Q: What surface does this nanobody cover on its target, a RidA family protein from Betaproteobacteria?

Target: MGVVAPGSRLVFVAGQGGETEDGRLPPDFSGQARQALANLCVALAAAGAEPADVVKLTVLIVDHDETRLRVLGEALDRVWGAAMKPTCTLIPVPRLALDGMLFEVEALAALPA

Starting nanobody: QVQLVESGGGLVQAGGSLRLSCAASGRTTSIIVTGWFRQAPGKEREIVGAINNILDTTYYADSVRGRVTISRDYAQNTVYLQMNSLKPEDTAVYYCAAGTPYNRAEVGDPSHYDYWGQGTQVTVSS

A: It lies mainly across two helices, one bearing R34, A38 and C41 and the other D77 to W80, and reaches an acidic patch at E50 and D53. Numbering is sequential along each chain, with no antibody scheme. All structures and binding effects here come from computation, and none is measured. Each mutant is compared with the baseline, the best design up to that point.

Q: The binder's R27, in CDR1, rests against target E50 and forms salt bridges with E50 and D53. What does R27K do?

A: It is predicted to impair binding, and the mutant cannot be placed reliably on the target. Lysine keeps the charge, but probably cannot span two carboxylates as arginine's broad guanidinium group can.

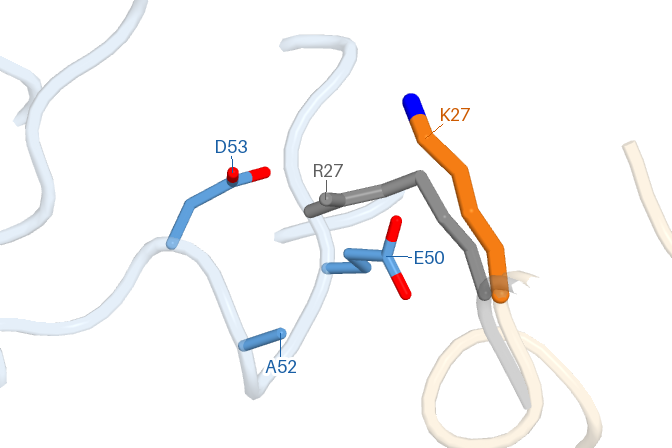
R27K is shown with target E50, A52 and D53; in the close-ups the old side chain is gray, the new one orange and target residues blue. Throughout, dashed lines are the polar contacts of just the one model drawn; a bond that most other predictions lack is treated as absent in the text.

Q: In CDR2, L55 lies against target R34, Q35 and A38. What about L55S?

A: This is predicted to be severely damaging, with no dependable model of the complex. Serine is small and polar, so it presumably leaves bare the stretch of helix that leucine covers.

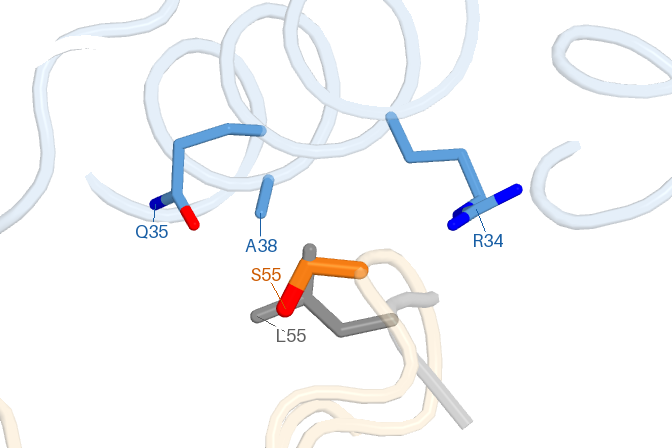
L55S is shown with target R34, Q35 and A38.

Q: I32 in CDR1 touches only the target's C41. How does I32F fare?

A: It is predicted to improve binding greatly, and becomes the baseline. The ring reaches A38 and V42 as well as C41, likely suiting this nonpolar helix face by covering more of it. Elsewhere, the binder's P101 settles against V42 and A45, and the L55 backbone gains a hydrogen bond to R34.

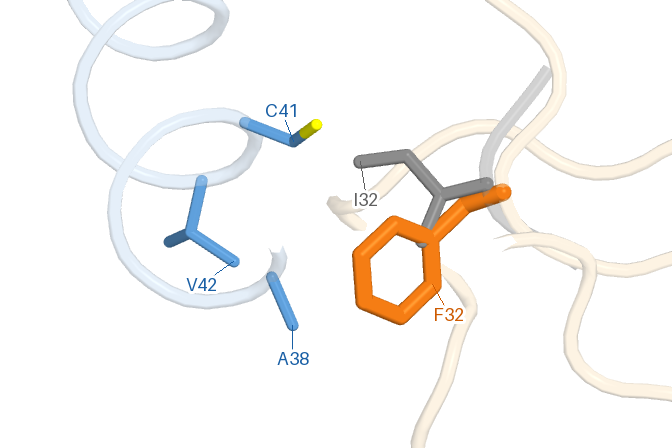
I32F is shown with target A38, C41 and V42.

Q: In this baseline, Y102 of CDR3 just grazes target A45. What happens with Y102A?

A: The mutation is predicted to be damaging. Alanine makes no lasting contact. The binder's Y74 gains a hydrogen bond to R78, but F32 loses A38, I54 loses L37, and the L55 bond to R34 disappears. The tyrosine may therefore help seat the other loops.

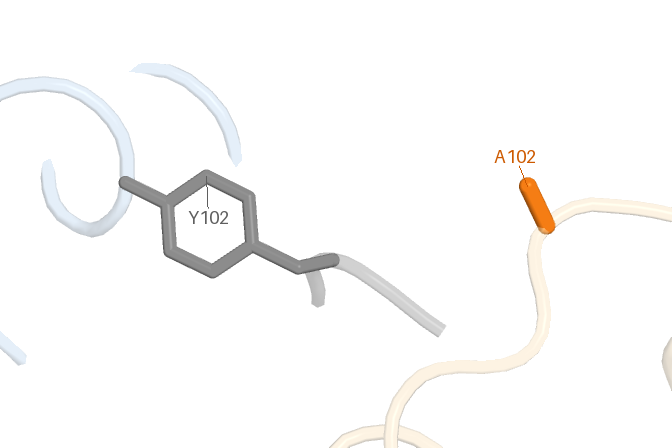
Y102A is shown with the old binder laid onto the new pose and no target residue near enough to draw.

Q: And R27N, at the arginine that pairs with target E50 and D53?

A: It is predicted to impair binding heavily, and no trustworthy pose emerges. Asparagine is short and neutral, so it cannot form either salt bridge. Taken with lysine, this suggests that the site wants both arginine's charge and its shape.

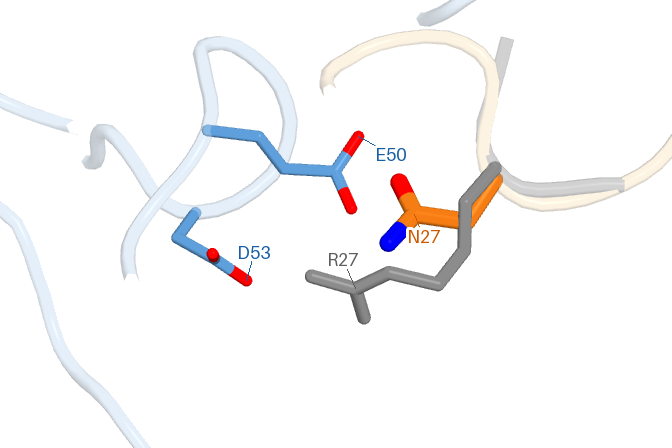
R27N is shown laid onto the earlier design's pose, with target E50 and D53.

Q: I54 in CDR2 sits against target L37, A38, C41 and V79. What does I54V bring?

A: It is predicted to be advantageous, so the baseline now carries I32F/I54V. Valine gives up C41 but keeps the other three, and the binder's D56 now rests against R78. With F32 also on C41, one less carbon may let the loop sit more comfortably between the helices.

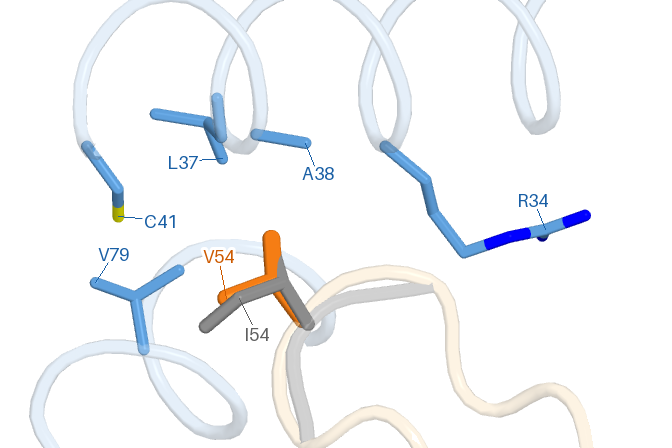
I54V is shown with target R34, L37, A38, C41 and V79.

Q: D114 in CDR3 has no stable contact with the target. What is the result of D114K?

A: The charge reversal is predicted to be highly damaging, and the pose becomes uncertain. Interface contacts do not explain this, though the aspartate might help hold CDR3 in shape.

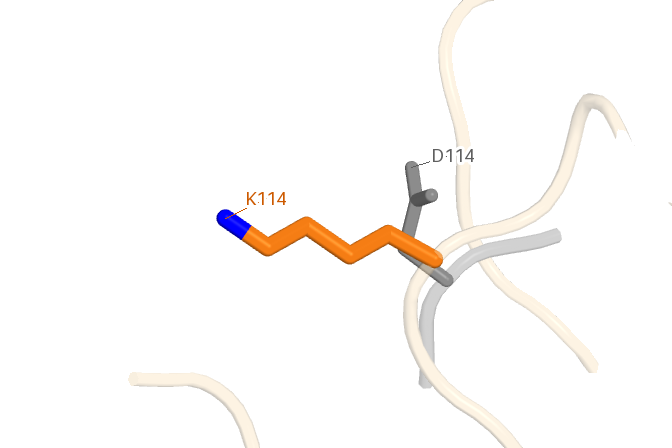
D114K is shown with no target residue near enough to draw.

Q: N52 in CDR2 also lacks a lasting contact. How about N52H?

A: Binding is predicted to be impaired. Histidine only brushes target A38, while the binder's F32 loses its contact with that residue. The added ring may crowd the phenylalanine.

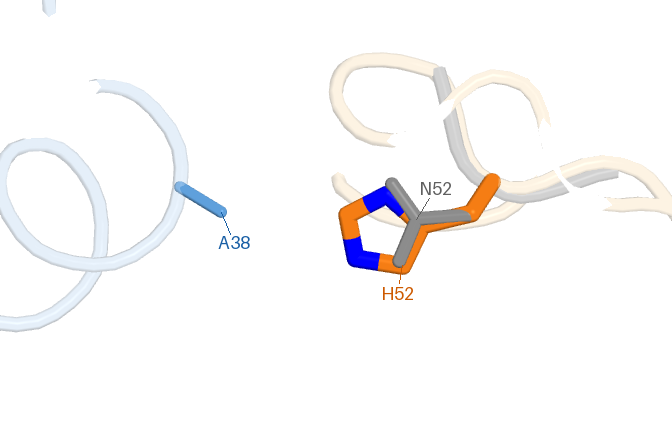
N52H is shown with target A38.

Q: Y102 now rests against target A45. What does Y102H do?

A: It is predicted to be damaging. Histidine holds no consistent contact, and F32 loses A38, as it does with alanine here. In this background, a smaller side chain seems to support the neighboring packing less well.

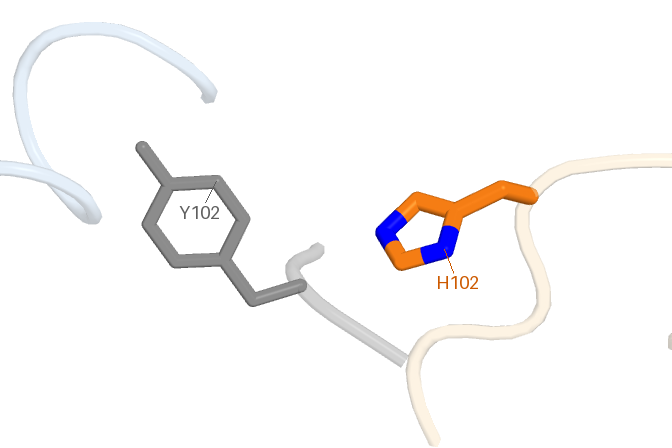
Y102H is shown with the old binder laid onto the new pose and no target residue near enough to draw.

Q: L55 covers target R34, Q35 and A38, and its backbone hydrogen-bonds to R34. What about L55I?

A: This is predicted to impair binding severely, leaving no reliable pose. Isoleucine is just as large and nonpolar, but branches next to the backbone. The fit against this helix probably depends on leucine's particular shape.

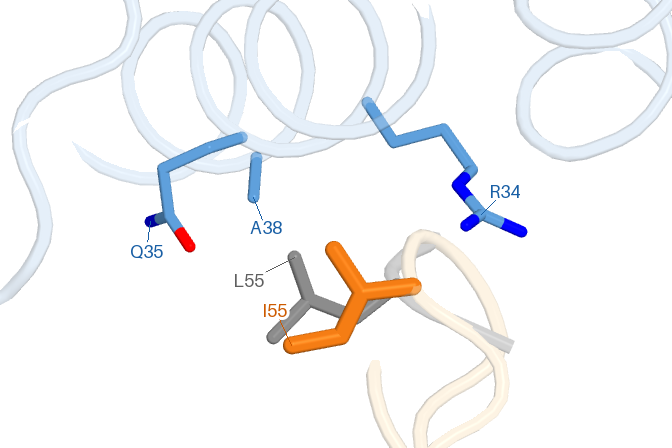
L55I is shown with target R34, Q35 and A38.

Q: Its neighbor D56 leans on target R78 and forms a salt bridge with it. How does D56W turn out?

A: It is predicted to be very damaging, and the model cannot settle on a placement. Tryptophan removes the negative charge and adds much bulk beside the arginine, and either change could be responsible.

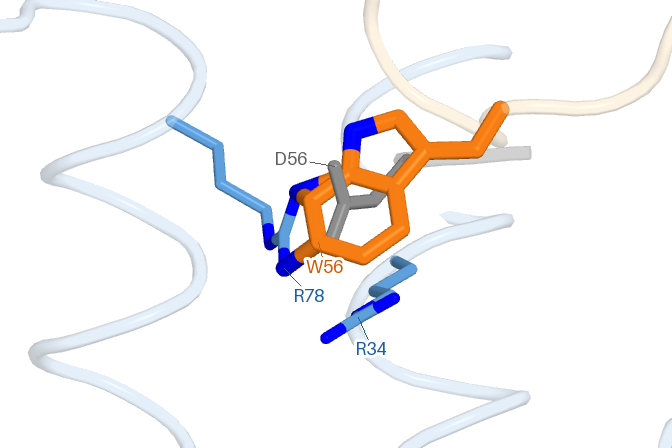
D56W is shown with target R34 and R78.

Q: What about Y102H/H112N, both in CDR3? Y102 lies against target A45, and H112 has no regular contact.

A: Together they are predicted to improve binding, and both join the baseline. H102 rests on A45 and hydrogen-bonds to its backbone, while N112 makes no stable contact. Since Y102H alone is predicted to be damaging in the same background, N112 may shape the loop so that histidine can make this bond. H112N is not tested alone, so the gain belongs to the pair.

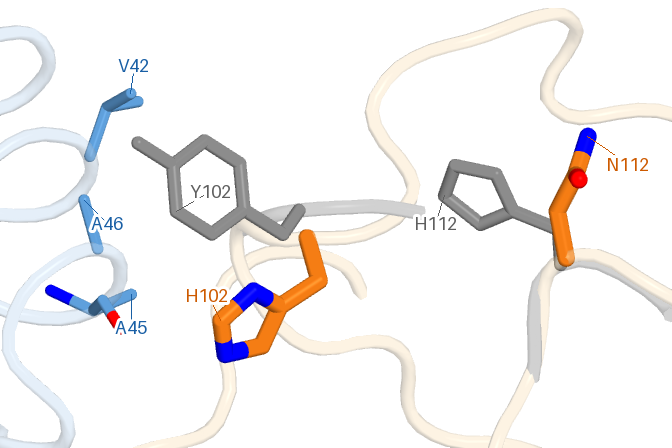
Y102H/H112N is shown with target V42, A45 and A46.

Q: T29 in CDR1 hydrogen-bonds to target E50 and the A52 backbone, and nestles against P51, A52 and W80. H102 has its contact and bond with A45. What does T29S/H102Y do?

A: The combination is predicted to impair binding. Serine keeps both hydrogen bonds but, lacking threonine's methyl group, no longer touches W80. Tyrosine fails to hold on to A45. Either loss could matter, and this mutant cannot separate them.

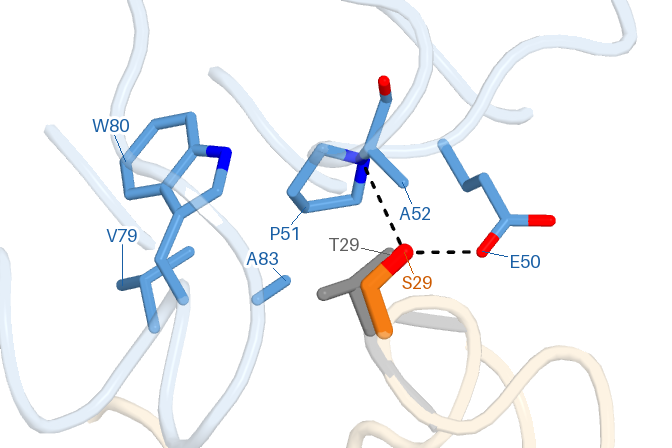
T29S is shown with target E50, P51, A52, V79, W80 and A83.

Q: L55 still lies on target R34, Q35 and A38, with its backbone bond to R34. How does L55S behave in the present baseline?

A: Here too it is predicted to be severely damaging. Serine touches only R34, losing Q35, A38 and the backbone bond. The binder's F32 picks up V42, which apparently cannot replace leucine's coverage of the helix.

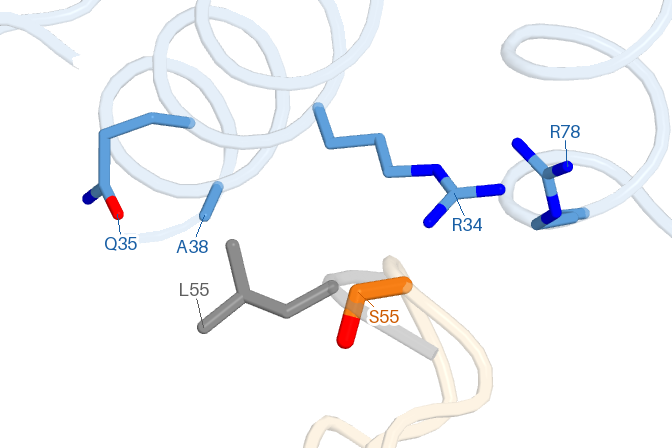
L55S is shown with target R34, Q35, A38 and R78.

Q: What of T29E/L55T? T29 is tucked against target E50, P51, A52 and W80, and L55 against R34, Q35 and A38.

A: The pair is predicted to impair binding sharply, and yields no credible pose. Glutamate would put a negative charge beside E50, while threonine is small and polar like serine and branched like isoleucine. Both are plausible causes, but neither is isolated.

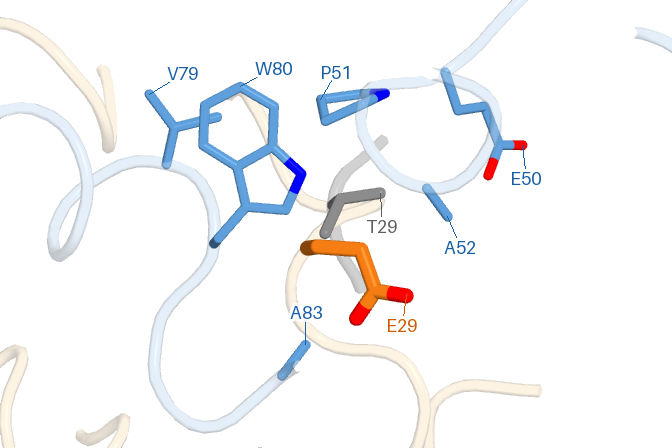
T29E is shown with target E50, P51, A52, V79, W80 and A83.

Q: N52 still has no stable target contact. What does N52H do now that CDR3 has changed?

A: It is again predicted to be damaging. Histidine skims A38, F32 trades A38 for V42, and the binder's P101 loses C41 and V42. The repeated loss of the F32 contact with A38 supports the idea of crowding.

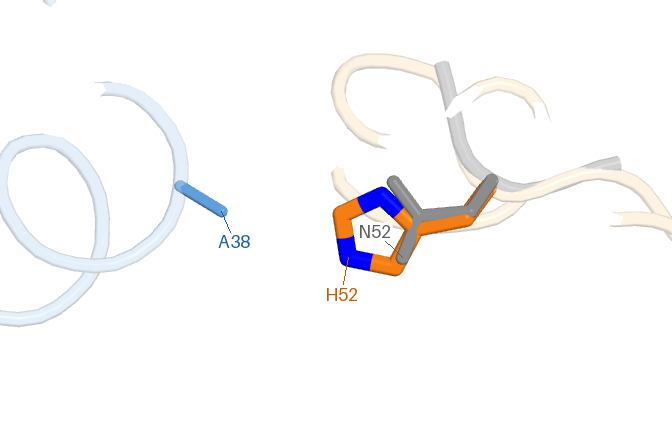
N52H is shown with target A38.

Q: Which design is best overall?

A: The one carrying I32F/I54V/Y102H/H112N. It is predicted to bind far better than the starting nanobody, and its interface is modelled with confidence.

Final nanobody: QVQLVESGGGLVQAGGSLRLSCAASGRTTSIFVTGWFRQAPGKEREIVGAINNVLDTTYYADSVRGRVTISRDYAQNTVYLQMNSLKPEDTAVYYCAAGTPHNRAEVGDPSNYDYWGQGTQVTVSS

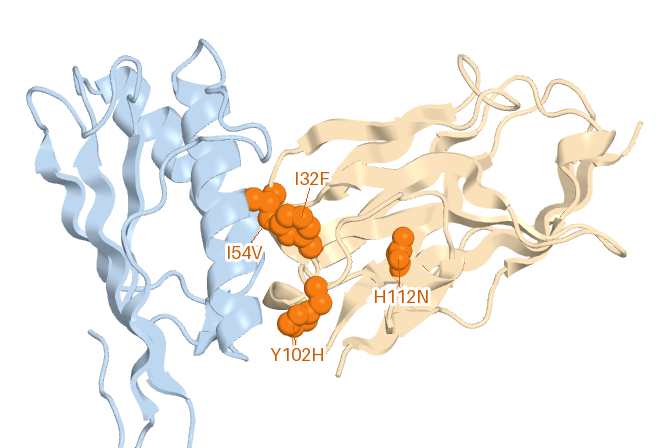
The whole final complex is shown with the target pale blue, the binder pale orange and the side chains that differ from the start as orange spheres.

Q: What does this target want from a binder?

A: The predictions favor well-fitted nonpolar side chains along its helix from R34 to A45: phenylalanine at binder position 32 over A38 and C41, valine at 54 against L37, A38 and V79, and leucine at 55 across R34, Q35 and A38. P101 adds cover on C41, V42 and A45. Histidine at 102, bonded to the A45 backbone, is favored when paired with asparagine at 112.

Around that core, they favor arginine at 27 for the target's E50 and D53, threonine at 29 between E50 and W80, and aspartate at 56 for R78. The final model also has binder S30 bonded to E50, framework R72 and Y74 holding R78, and R104 paired with E21, though no mutant tests these.

The changes predicted to hurt are lysine or asparagine at 27, serine or isoleucine at 55, tryptophan at 56, and alanine at 102 or histidine there without its partner. The predictions also favor keeping the binder's N52 and D114, even though neither has a lasting contact with the target.